# Mutations at the interface of a minibinder and a CopG family protein

The target was a CopG family DNA-binding protein from Pseudomonadota, possibly a single domain of it, with the sequence: MQYPVLIEDGSETTAFGVVFPDLPGCFSAGDTLGSALLAAREAAAAWIEAAVEAGTAIPAPSGPGDVRNLADGKGWTLHLIDLDRPDDGVR

The starting design was a helical minibinder of 90 residues: SFSEEELERIFRAFRALSRLVSRFRKRDEYSEEELREELRKLIREIAELIADPLDPKILYKIIRAPARDLPPEERELYNEVLDEVFEELQ

Backbone model:
């Protein structure tokens, strides 16, 4: 299932930043876009694991258009990340 | 989901995390106590940005993940400082 992320490009003093708008408190960083996206997958996996353990629902992904509107004029870019949800593995 | 204002605060906190991780890479330029205090302040700021109760295990993993980009010795120092700070905040 694909979740949108917002990415802030790195600079000479900061790394790439990745935020999941649909997963409160889920974000990551990396020196490159690739390492930032790998860290984002790990952060999301941890977020989902904790939600399953707590018995809370995992939010559905927002539409890309809605997320892109949030990014307009801010210098953030949209990317889609495929996440494995636990229900797929249990059955 | 986050509002535009919340996203801006999250990215500001992320930039601070990124700068802190980079300082661990150049730890000879910073005292260990400076790095510890900066990490402590950053963890508090991130926890306050997240309005809903966040499982401490999630917060820990999010803050720890960027250390992957550090060399082994600096990564070990980062993780030790992080563990101490999380113990203090419980």
């Amino acid at each position: 299932m694909q979740y949108p992320v917002l990415i802030e490009d790195g600079s000479e003093t900061t790394a790439f930043g990745v935020v999941f708008p649909d997963l409160p408190g889920c974000f990551s960083a990396g020196d490159t876009l690739g390492s930032a996206l790998l860290a984002a997958r790990e952060a999301a996996a941890a977020w989902i694991e904790a939600a399953v353990e707590a018995g809370t629902a995992i939010p559905a992904p927002s539409g890309p258009g809605d997320v892109r509107n949030l990014a307009d004029g801010k210098g953030w870019t949209l990317h889609l990340i495929d996440l494995d949800r636990p229900d797929d593995g249990v059955r | 989901s986050f509002s535009e204002e919340e996203l801006e605060r999250i990215f500001r906190a992320f930039r601070a995390l990124s700068r802190l991780v980079s300082r661990f890479r150049k730890r000879d330029e910073y005292s260990e106590e400076e790095l510890r205090e900066e990490l402590r302040k950053l963890i508090r700021e991130i926890a306050e940005l997240i309005a809903d109760p966040l499982d401490p295990k999630i917060l820990y993993k999010i803050i720890r993940a960027p250390a992957r980009d550090l060399p082994p010795e600096e990564r070990e120092l980062y993780n030790e400082v992080l563990d101490e700070v999380f113990e203090e905040l419980q």

The site centred on the target's strands, which presented the hydrophobic side chains of V19 and F27, and extended over the adjoining loops and a helix carrying E42, A46 and W47. Helix 1 of the binder lay along the strands, helix 2 reached target F27 and G25, and helix 3 met the target helix. Salt bridges flanked this largely nonpolar surface, including those from binder R15, R25 and R68 to target E8, D31 and E42, respectively.

All structures were computed, and every judgement of binding came from a predicted interface score, not a measurement. Each variant was compared with the baseline, meaning the best design up to that point.

## R19Y and L54Y

Two binder residues were changed to tyrosine together. R19, in helix 1, had grazed target T13 and T14, while L54, in the loop before helix 3, had made marginal contact with target P24, G25 and W47. The variant was inferior by the score and was set aside. It could not be placed reliably on the target, so the tyrosines had no interpretable contacts, and this comparison could not assign the loss to either mutation.

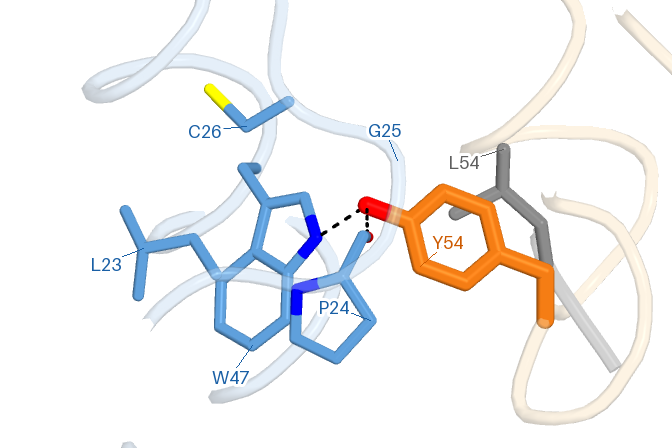
Binder L54Y near target L23, P24, G25, C26 and W47, with the old side chain in gray, the new one in orange and target residues in blue. Each close-up shows one of several predicted models, with close polar atoms joined by dashes; some don't hold up in repeat predictions, and the text doesn't count them.

## D69Y

Binder D69, in helix 3, had formed a hydrogen bond to the backbone of target D31, although this brought like charges close together. With tyrosine in its place, the design was inferior by the score, and aspartate was retained. The modelled complex was too uncertain to yield contacts. Any relief of charge repulsion may have been outweighed by loss of the hydrogen bond or by the bulk of the ring.

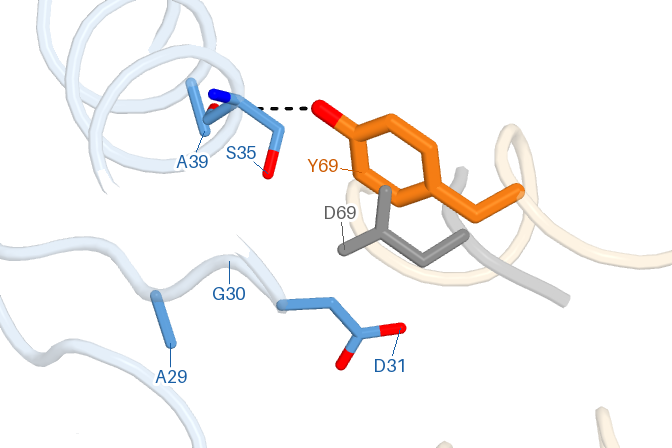
Binder D69Y with target A29, G30, D31, S35 and A39.

## I46L

In binder helix 2, I46 had rested against target F27. Exchanging it for leucine left the score about level, so the baseline stood. Leucine reached the same ring, while binder D69 lost its packing against target D31. The two aliphatic isomers appeared to cover this side of F27 similarly well.

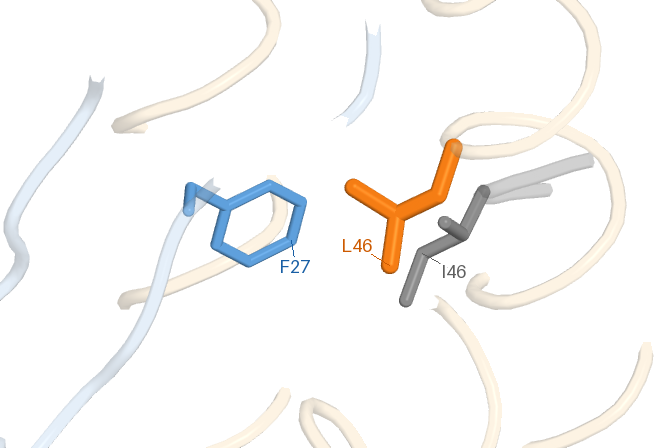
Binder I46L beside target F27.

## L7I

The reverse exchange was made at binder L7, which had contacted target V19, L70 and W76 from helix 1. This variant was comparable to the baseline by the score and was not adopted. Isoleucine kept target W76 but touched L6 instead of V19 and L70, and binder F11 gained contact with target V18. One set of hydrophobic contacts seemed to substitute for another.

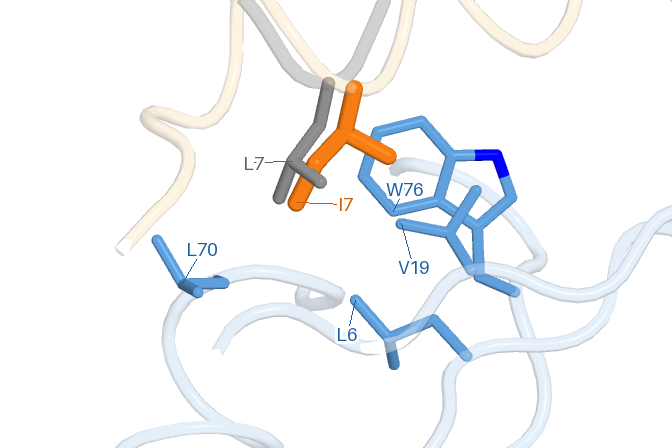
Binder L7I among target L6, V19, L70 and W76.

## E4Y

Binder E4, near the start of helix 1, had lain against target K74 and formed a salt bridge with it. By the score, tyrosine was neither superior nor inferior, and glutamate stayed. The ring contacted target K74 and W76, and binder R68 gained contact with target L38, but the salt bridges from binder E4 and E8 to K74 disappeared. The added packing may have offset the lost charge pairing.

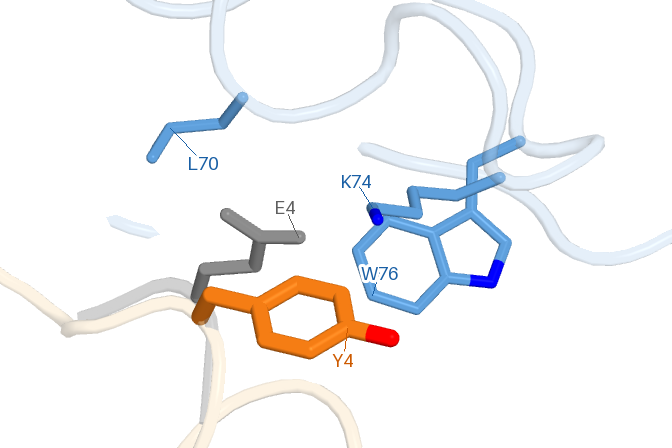
Binder E4Y with target L70, K74 and W76.

## P53I

Binder P53, in the loop between helices 2 and 3, had made no consistent contact with the target. The isoleucine variant was superior by the score and became the baseline. I53 lay against target P24, and the binder shifted on the site. Binder A13 and L17 now reached target F27, and binder F14 reached target W76, whereas binder E4 and L7 parted from target K74 and L70, respectively. The gain could have come from the new hydrophobic contact, from freeing the loop of proline's backbone constraint, or from fuller enclosure of F27.

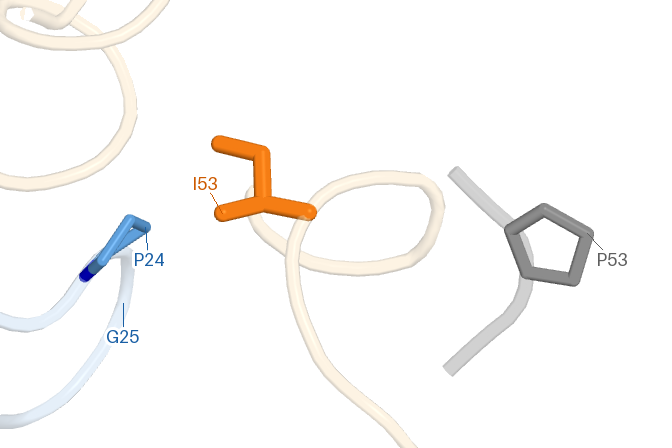
Binder P53I near target P24 and G25, with the old binder laid onto the new pose.

## L54F

In this baseline, binder L54 sat against target G25. Phenylalanine at this position was far inferior by the score and was rejected. No dependable arrangement of the complex emerged. Because contact with glycine means lying close to the target's backbone, a rigid aromatic ring may have fitted poorly where leucine had been accommodated.

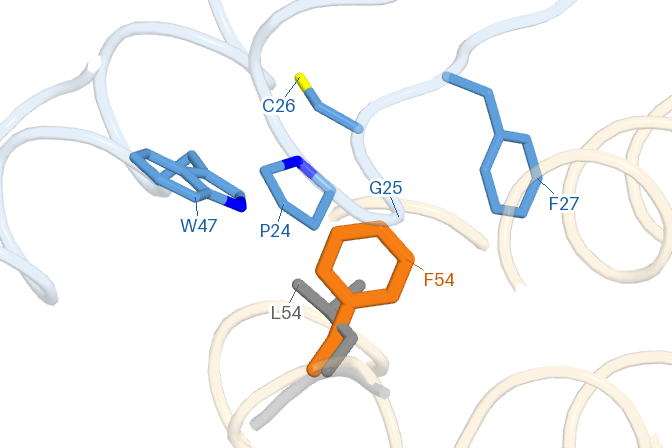
Binder L54F with target P24, G25, C26, F27 and W47, the variant being laid onto the earlier design's pose.

## A13I

Binder A13, whose methyl group touched target F27 from helix 1, was enlarged to isoleucine. The result was markedly inferior by the score, and alanine was kept. The variant's position on the target was uncertain, but crowding was a plausible cause, since a branched side chain could have held the helix away from F27.

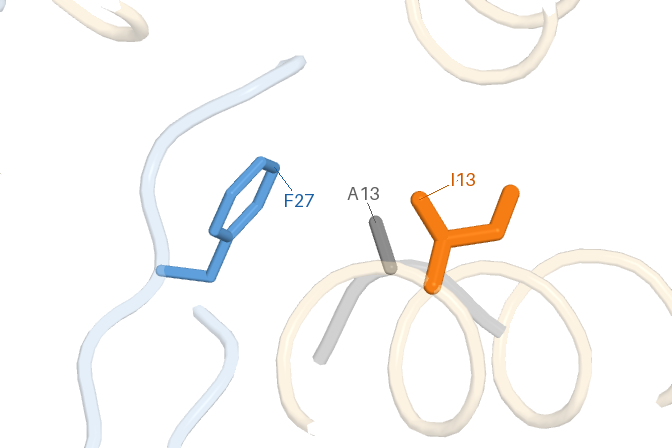
Binder A13I beside target F27.

## I10T

One helical turn earlier, binder I10 was in contact with target G25. Its mutation to threonine produced a variant far superior by the score, which was carried forward as the baseline. T10 preserved the contact and added a hydrogen bond to the G25 backbone. Binder L7 also gained target P21 and L70, and binder F11 gained target L6, although binder I58 lost target W47. Threonine is beta-branched like isoleucine but is smaller and bears a hydroxyl, so it probably satisfied a polar backbone group while letting helix 1 settle more favourably.

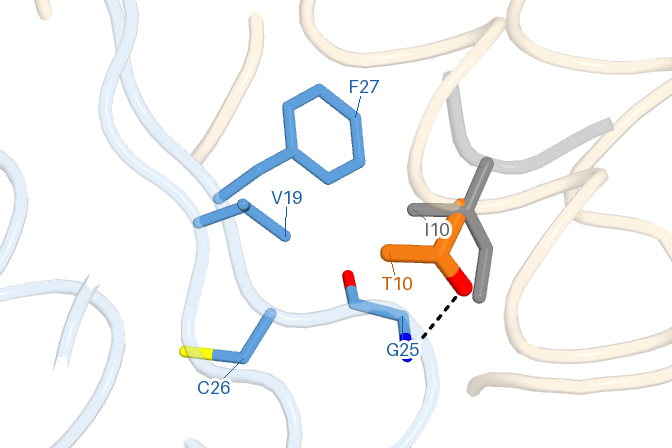
Binder I10T with target V19, G25, C26 and F27.

## I50W

Binder I50, in helix 2, formed part of the cover over target F27. Tryptophan made the design far inferior by the score, leaving the baseline unchanged. W50 lay against target P24 and G25 instead. Binder T10 lost both its packing and its hydrogen bond at G25, and binder L7 lost target P21. New contacts from binder T10 to target F27 and from binder I58 to target W47 did not compensate. The large indole appeared to have displaced threonine from the target loop.

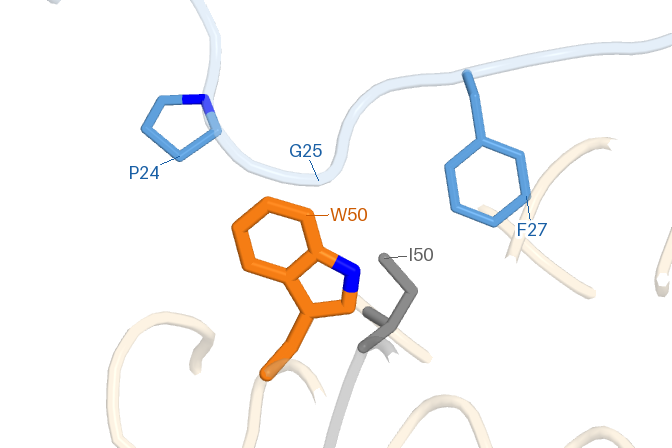
Binder I50W with target P24, G25 and F27.

## L54F in the presence of I10T

Phenylalanine again replaced binder L54, which in the threonine-containing baseline touched target G25 and W47. This variant was inferior by the score and was not kept. F54 found no lasting partner, and the binder moved. Binder T10 lost its hydrogen bond to target G25, and binder F14 lost target V19 and W76. In exchange, binder L7 reached target L6 and V19, and binder E8 paired with target K74. Leucine thus seemed to help maintain an orientation that the aromatic residue did not support.

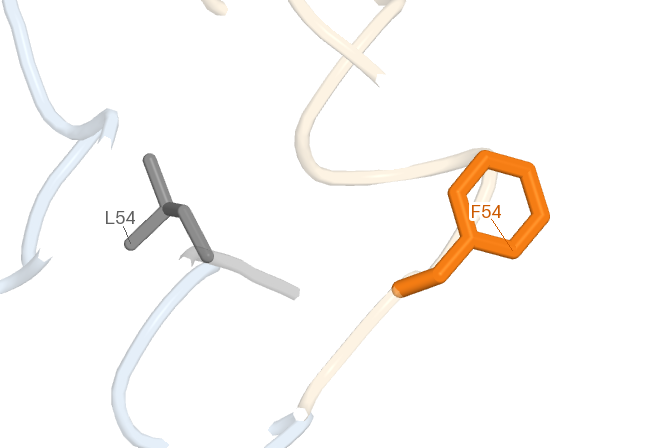
Binder L54F, with the old binder laid onto the new pose and no target residue near enough to be drawn.

## I62M

From helix 3, binder I62 contacted target F27 and A43. The score did not distinguish the methionine variant from the baseline, and isoleucine remained. M62 kept target A43 and gave up F27 for G25, C26 and W47. The flexible chain apparently found an equivalent fit, and its wider reach brought no predicted advantage.

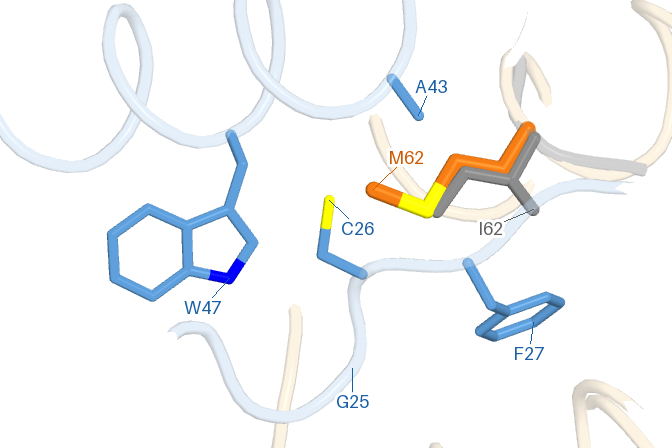
Binder I62M among target G25, C26, F27, A43 and W47.

## R25P

Late in helix 1, binder R25 donated hydrogen bonds to the backbone of target S11 and T14 and formed a salt bridge with target D31. Proline was inferior by the score, so arginine was preserved. P25 made no persistent contact with the target. The lost polar interactions were the likely cause, perhaps compounded by proline's tendency to disrupt a helix.

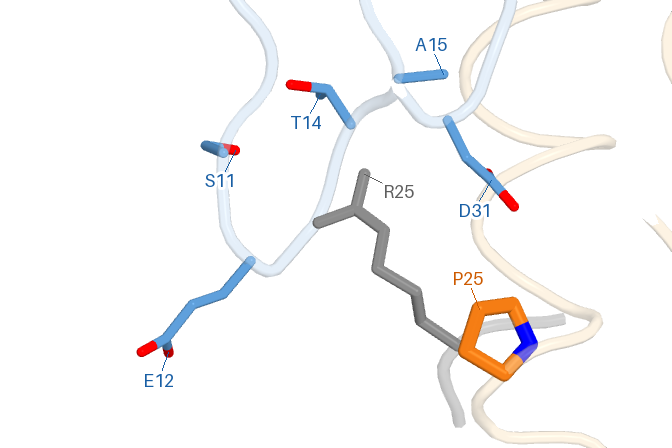
Binder R25P with target S11, E12, T14, A15 and D31.

## R19Y

Binder R19, which only brushed target T13 and T14, was now changed to tyrosine on its own. The variant roughly equalled the baseline by the score and did not replace it. Y19 was just as peripheral, skimming the same threonines. Together with the L54F results, this suggested that L54Y had been the harmful part of the earlier double mutation, although the baselines differed.

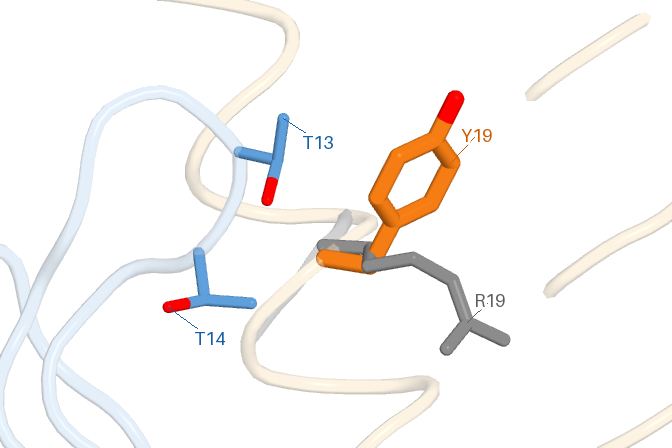
Binder R19Y near target T13 and T14.

## F11I

The ring of binder F11, in helix 1, lay against target L6, V19 and W76. Reducing it to isoleucine made little difference to the score, and the mutation was not carried forward. I11 retained only target W76, and binder L7 lost target L70. However, binder T10 gained target V19 and F27, and binder K26 formed a salt bridge with target E12. These additions may have balanced the loss of the ring.

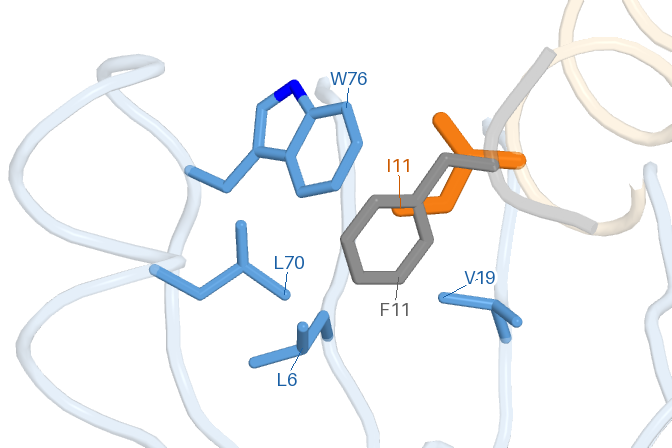
Binder F11I with target L6, V19, L70 and W76.

## F14Q and I58L

This variant combined glutamine at binder position 14, in helix 1, with leucine at position 58, in helix 3. F14 had contacted target E8, G17, V19, F27 and W76, and I58 had contacted target A46 and A50. The pair was superior by the score, and both mutations entered the baseline.

Q14 formed a hydrogen bond to target E8 and still lay against G17, V19 and F27, though no longer W76. L58 kept target A46 and exchanged A50 for W47. Elsewhere, binder T10 gained target V19 and F27, and binder S18 gained target T14. An amide may have suited the boundary between a carboxylate and a hydrophobic patch, and leucine may have fitted the target helix better, but neither mutation was tested alone.

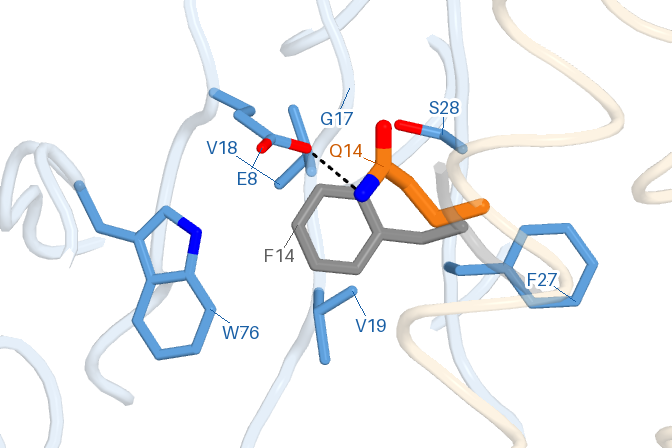
Binder F14Q with target E8, G17, V18, V19, F27, S28 and W76.

## The resulting design and the preferences of the site

The best design overall carried I10T, F14Q, P53I and I58L and was far superior to the start by the score. Its interface was predicted with confidence, and its sequence was: SFSEEELERTFRAQRALSRLVSRFRKRDEYSEEELREELRKLIREIAELIADILDPKLLYKIIRAPARDLPPEERELYNEVLDEVFEELQ

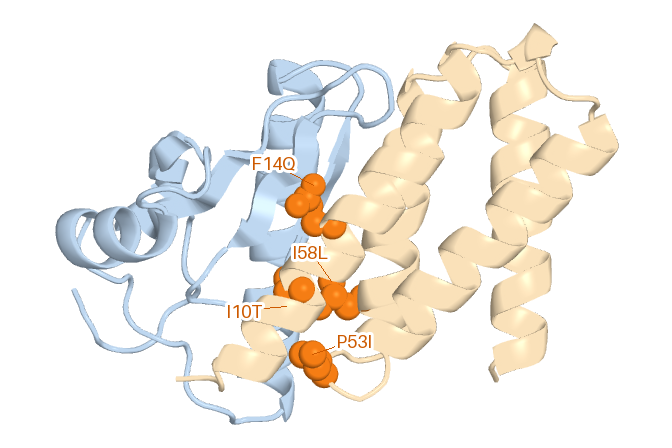
The whole final complex, with the target in pale blue, the binder in pale orange and side chains that differ from the start as orange spheres.

The predictions favoured a binder that surrounded target F27 with aliphatic side chains, here A13, L17, I46, I50, L59 and I62. Binder L7 and F11 extended this nonpolar surface along helix 1, I53 and L54 covered target P24 and G25, and L58 met target A46 and W47. The hydrophobic exchanges tried at binder positions 7, 11, 46 and 62 were tolerated without predicted benefit.

Polar side chains were favoured where the target offered a specific partner, most clearly binder T10 at the backbone of target G25. Binder Q14, favoured in combination with L58, joined R15 at target E8. Binder S18, S22 and R25 engaged the backbone of the target loop from S11 to A15, while binder R25, R68 and D69 paired with target D31, E42 and S35, respectively.

The changes to avoid, according to the predictions, were isoleucine for the small residue at binder position 13, tryptophan at 50, an aromatic ring at 54, proline at 25 and tyrosine at 69. Overall, the modelled site preferred closely fitting aliphatic groups and well-placed hydrogen bonds to added bulk.